# Nanobody substitutions against a DUF7572 domain-containing protein

A binder at this site must cover exposed aromatic and aliphatic side chains while accommodating the charges and loop backbone around them. The target is a DUF7572 domain-containing protein from unclassified Caudoviricetes, and the binder is a nanobody. All structures and binding effects here are computed, not measured.

Target sequence: MTIDIAPQARTKIATLVKRDLDGFRGEAHLYHVTDGVHEGYVVVSGVVAFDTGPETYIFPADEHGNVVSWGELAGSFKGDIDHERALRDAGFTISLGELRAA

Starting nanobody: QVKLEESGGGSVQAGGSLRLSCAASGHTEIRLFMGWFRQVPGKEREGVARISRSGGRTWYADSVRDRFTISQDNAKNTVYLQMNSLKLEDTAIYYCTLFILVYTGIYEFEYVWGQGTQVTVSS

Numbering runs sequentially along each chain. Each round makes substitutions in the current lead, initially the starting nanobody.

## Round 1: Y107I

Binder Y107, in CDR3, makes backbone hydrogen bonds with target G23 and R25, lies against F24, N66 and V67, and hydrogen-bonds to the V67 backbone. Predicted binding for Y107I is far weaker than for the current lead. The variant cannot be placed reliably, suggesting that isoleucine cannot replace the ring and its hydroxyl.

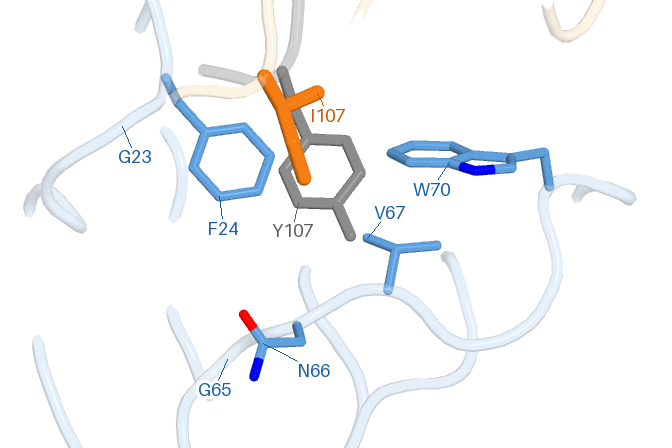
Y107I near target G23, F24, N66 and V67, with the old side chain gray, the new one orange and target residues blue. Throughout, dashed lines are the polar contacts of just the one model drawn; the text follows the consensus of the predictions, so the two can differ.

## Round 2: F33S and L101F

Binder F33, in CDR1, grazes target E55 and Y57, while L101, in CDR3, rests on target F59. Of the two designs, the variant is predicted to bind far better and becomes the current lead. S33 makes no stable contact, but F101 reaches target F24, F59, V67 and W70, and binder R57 gains a salt bridge to target E72. Fuller coverage of the hydrophobic patch may explain the gain, although neither substitution is tested alone.

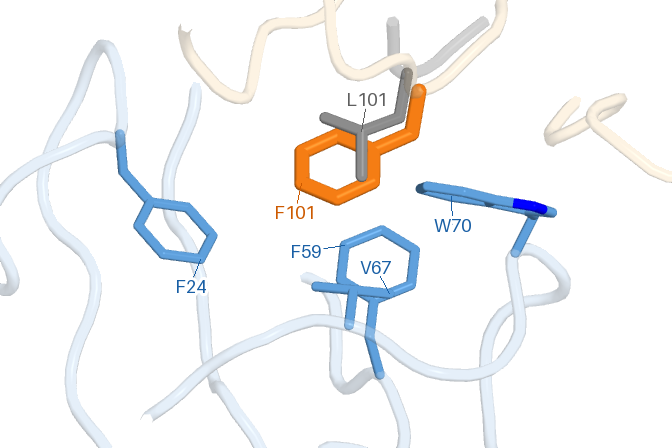
L101F among target F24, F59, V67 and W70.

## Round 3: I30N and S54A

Binder I30, in CDR1, touches target W70, and S54, in CDR2, has no stable partner in the current lead. The model indicates that the pair likely enhances binding, and both are carried forward. N30 still meets W70, and A54 now rests against target E72. That added contact, or a more polar residue beside W70, may help.

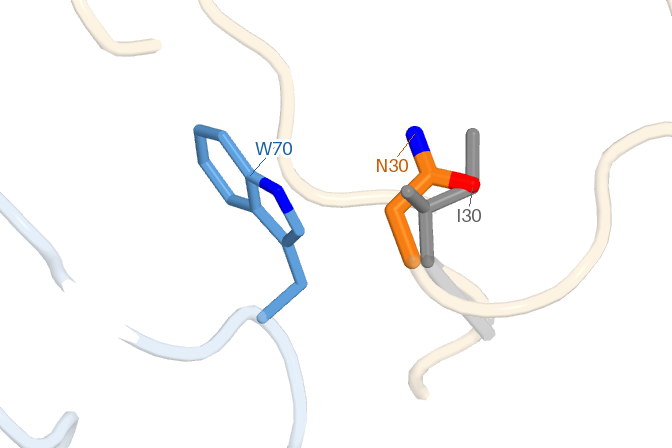
I30N beside target W70.

## Round 4: R31I

Binder R31, in CDR1, makes no persistent target contact. Computed binding for R31I is stronger than for the current lead, which it replaces. I31 also stays clear of the target. Elsewhere, binder Y107 gains contact with target N66, while binder W59 and F101 lose target K78 and F24, respectively. These shifts do not explain the gain.

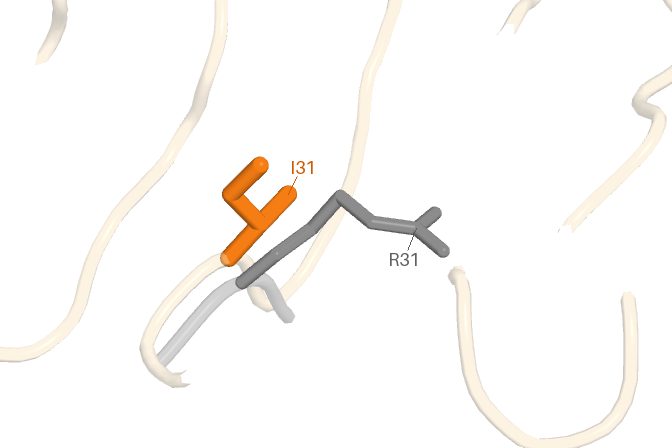
R31I, with no target residue close enough to draw.

## Round 5: S33D and Y107E

Binder S33 brushes target K78, while Y107 bonds to the target backbone and meets F24, N66, V67 and W70. Between variant and current lead, the lead is predicted to bind far better. No dependable complex emerges, plausibly because a carboxylate suits the largely nonpolar surroundings of Y107 poorly, though S33D may contribute.

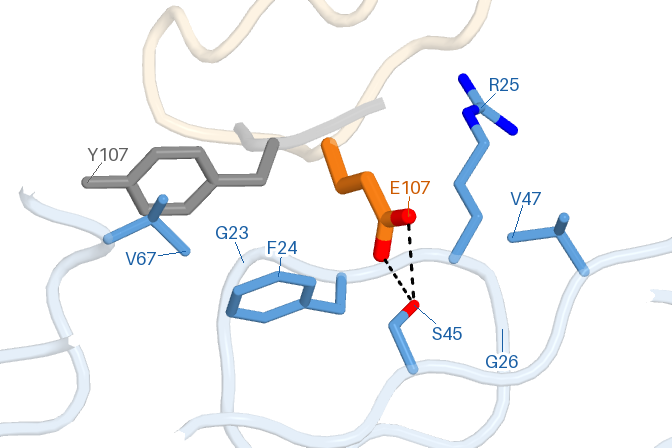
Y107E near target G23, F24, R25 and V67.

## Round 6: W59F and Y111K

Binder W59, in CDR2, covers target D51 and T52. Binder Y111, in CDR3, lies against target F50 and D51 and hydrogen-bonds to both. According to the model, the pair likely diminishes binding greatly. F59 shifts to target K78, while K111 keeps the F50 interactions and forms a salt bridge with D51. Binder R50 loses its own bridge to D51, and framework F37 leaves target F50, so the new ion pair may merely replace another at a cost in packing.

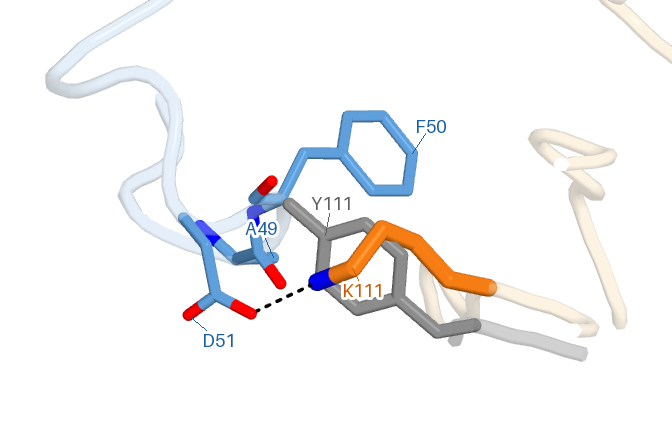
Y111K beside target A49, F50 and D51.

## Round 7: F109L

Binder F109, in CDR3, sits on target strand residues V47, Y57 and F59. Modelled binding for F109L is far weaker than for the current lead. Its placement is uncertain. Leucine preserves hydrophobicity, so this surface probably calls for the size or flat face of a ring.

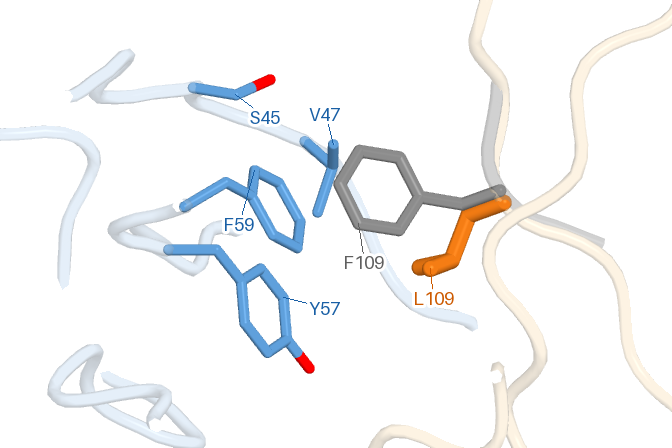
F109L near target S45, V47, Y57 and F59.

## Round 8: F99W and Y107T

Binder F99, in CDR3, contacts target V47, A49 and Y57, while Y107 spans the target loops bearing F24 and V67. Of the two designs, the current lead is expected to bind far better. W99 trades Y57 for a hydrogen bond to target E55. T107 keeps the backbone bonds to target G23 and R25 but loses N66, V67 and W70. Hydrogen bonds apparently do not offset the packing lost at these two positions.

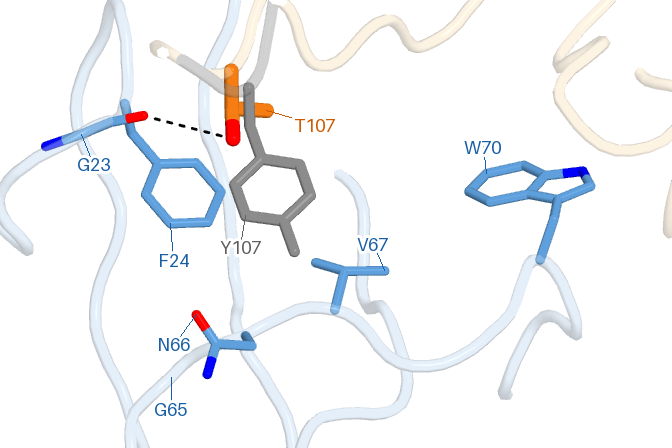
Y107T near target G23, F24, V67 and W70.

## Round 9: Y111W

Binder Y111 hydrogen-bonds to the backbone of target F50 and D51 and to the D51 side chain. The model suggests that Y111W sharply diminishes binding. W111 still touches F50 but makes none of these bonds, and binder R50 and W59 lose packing against D51. Aromatic character alone seems insufficient here.

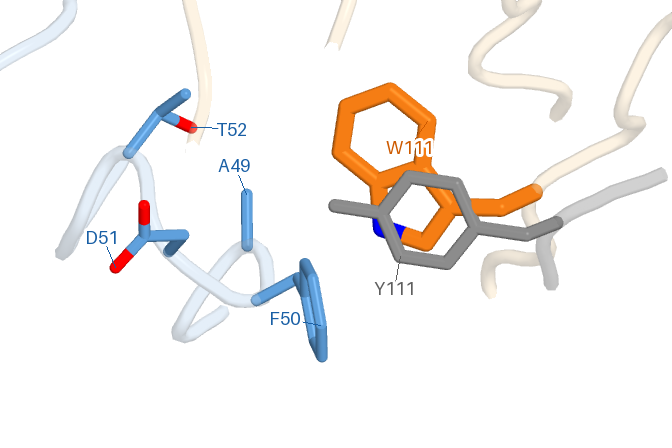
Y111W beside target A49, F50, D51 and T52.

## Round 10: E108D and Y111G

Binder E108, in CDR3, forms a salt bridge with target R25, and Y111 holds target F50 and D51. Predicted binding for the variant falls far below that of the current lead. No reliable arrangement is found. Glycine removes the phenol and aspartate shortens the reach toward R25, so either could be responsible.

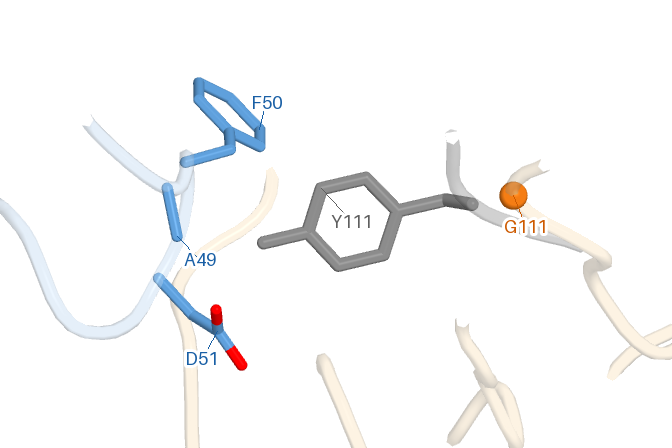
Y111G near target A49, F50 and D51, with the variant laid onto the earlier design's pose.

## Round 11: S33R

Binder S33 only skims target K78. Between S33R and the current lead, the predicted better binder is the lead, by a wide margin. R33 forms salt bridges with target D51 and E55 and hydrogen bonds with T52 and Y57, but sits close to positively charged K78. Binder R50 and W59 also lose packing on the D51 loop. Repulsion and displacement probably outweigh the new bonds.

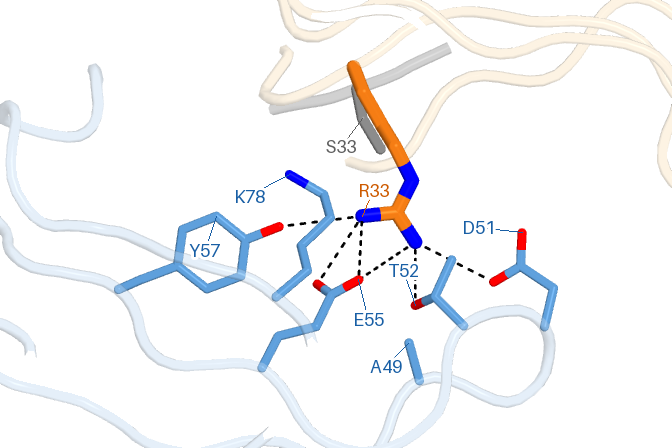
S33R among target D51, T52, E55, Y57 and K78.

## Round 12: E29Y and Y107D

Binder E29, in CDR1, grazes target W70, which Y107 contacts along with F24, N66 and V67. By the model's account, the pair likely weakens binding severely. The complex is poorly defined. A short acid in place of the Y107 ring is a plausible cause, but the effect of E29Y cannot be separated.

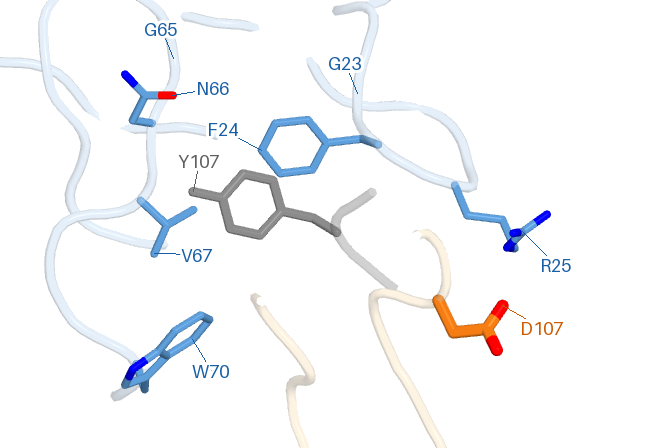
Y107D near target F24, R25, V67 and W70, with the variant superposed on the earlier design's pose.

## Round 13: L32I and S52I

Binder L32, in CDR1, rests on target Y57 and F59, and S52, in CDR2, hydrogen-bonds to target K78. Computed binding for the variant is weaker than for the current lead. I32 keeps its partners and adds target E72, whereas I52 only brushes Y57 and E72. The missing K78 bond may matter, as may packing lost by binder F99, Y107 and Y111.

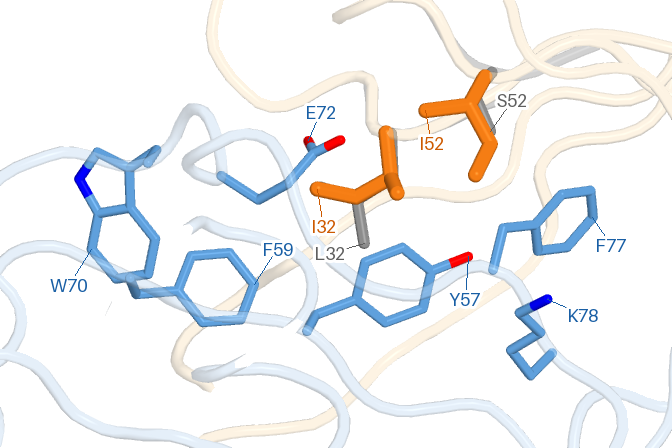
L32I and S52I near target Y57, F59, E72 and K78.

## Round 14: N30I

Binder N30 touches target W70, and N30I restores the starting residue. Of the two designs, the current lead is predicted to bind better. I30 reaches target F59 as well as W70, but the bond from binder S52 to target K78 disappears, and binder Y107 and Y111 lose some packing. Asparagine may therefore help indirectly, through how the neighboring loops settle.

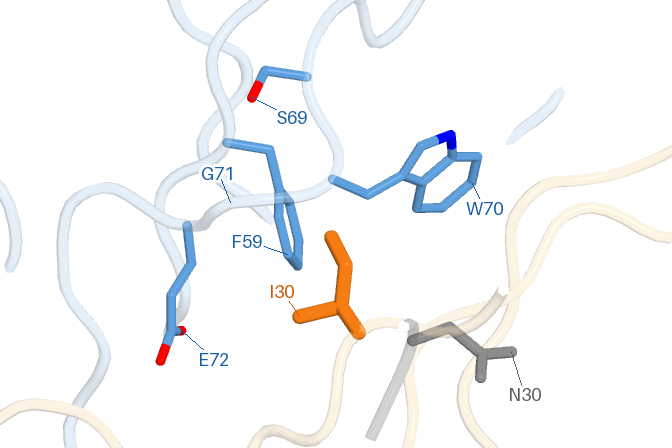
N30I near target F59, W70 and E72.

## Round 15: A54G and I106K

Binder A54 meets target E72, and I106, in CDR3, lies along target G23, F24 and R25. The model indicates that the pair likely has little effect on binding, and the current lead is retained. G54 scarcely reaches E72, while K106 loses F24 but hydrogen-bonds to the target D22 backbone. Both positions may be tolerant, or the effects may cancel.

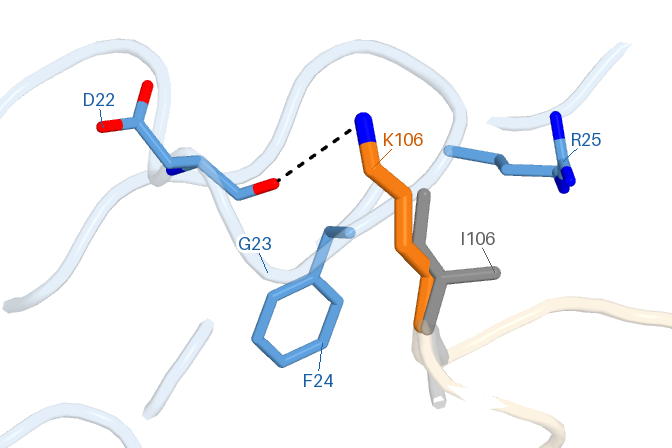
I106K beside target D22, G23, F24 and R25.

## Round 16: W59H and F99T

Binder W59 covers target D51 and T52, and F99 covers target V47, A49 and Y57. Expected binding for the variant is far weaker than for the current lead. It adopts no trustworthy position, perhaps because both replacements are smaller and more polar and would bury less surface.

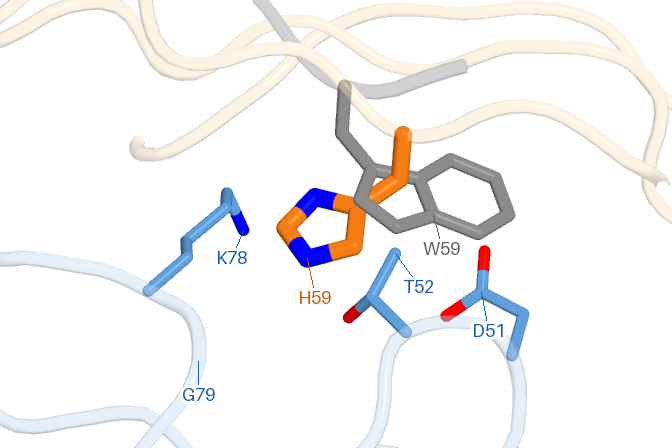
W59H near target D51, T52, K78 and G79.

## Round 17: F99L and Y107H

Binder F99 lies over target V47, A49 and Y57, while Y107 links the target's F24 and V67 loops. Between variant and current lead, the predictions strongly favor the lead. The binding geometry is unresolved. Histidine may lack the reach of tyrosine and leucine the breadth of phenylalanine, but their separate effects are unknown.

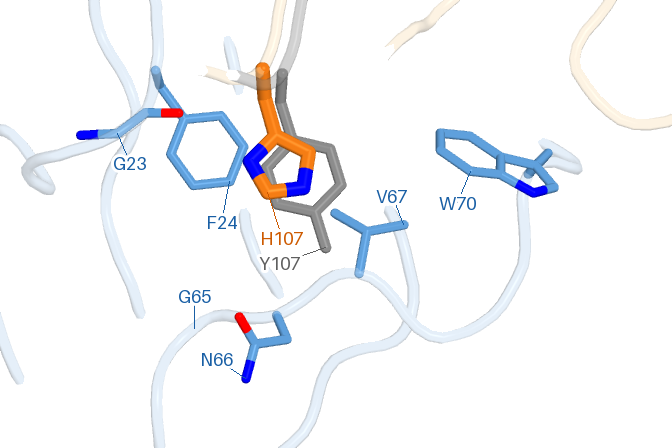
Y107H near target F24, N66, V67 and W70.

## Round 18: W59Y and Y107E

Binder W59 contacts target D51 and T52, and Y107 nestles among target F24, N66, V67 and W70. According to the model, the pair likely diminishes binding greatly. No convincing complex forms. Round 5 shares both Y107E and this outcome, which points to the glutamate without clearing W59Y.

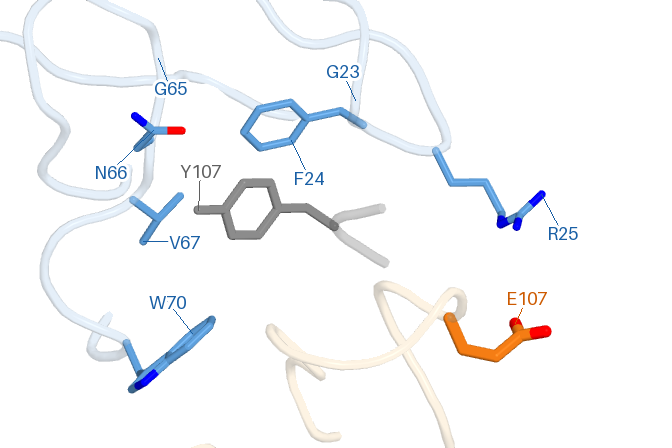
Y107E near target F24, R25, V67 and W70, with the variant overlaid on the earlier design's pose.

## Combined substitutions: I30N, R31I, F33S, S54A and L101F

The best design is the lead from round 4. Its interface is modelled with confidence, and its predicted binding is far stronger than that of the starting nanobody.

Final nanobody: QVKLEESGGGSVQAGGSLRLSCAASGHTENILSMGWFRQVPGKEREGVARISRAGGRTWYADSVRDRFTISQDNAKNTVYLQMNSLKLEDTAIYYCTLFIFVYTGIYEFEYVWGQGTQVTVSS

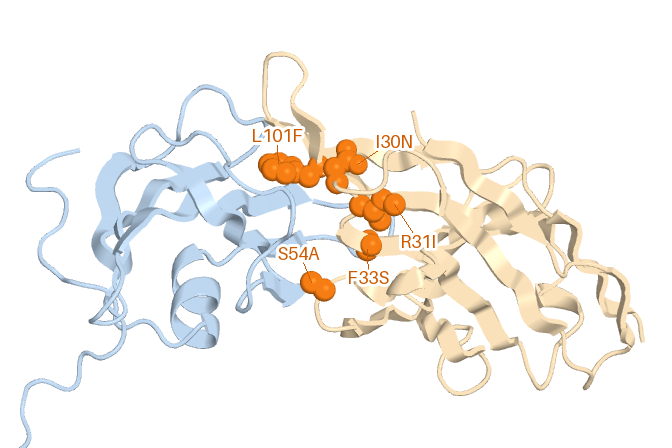
The final complex, with the target pale blue, the binder pale orange and side chains that differ from the start as orange spheres.

The predictions favor an aromatic CDR3. Single substitutions support binder Y107 between the target's F24 and V67 loops, F109 on target V47, Y57 and F59, and Y111 hydrogen-bonded to target F50 and D51. Paired substitutions suggest, less directly, phenylalanine at binder positions 99 and 101 and tryptophan at 59.

Around this core, the favored binder has asparagine at 30, isoleucine at 31 and small, neutral serines at 33 and 52. Its R50, R57 and E108 pair with target D51, E72 and R25, respectively. The predictions argue against smaller or acidic residues at binder position 107, leucine at 109, tryptophan at 111, and added charges that disturb existing contacts around target D51, even when they form salt bridges of their own.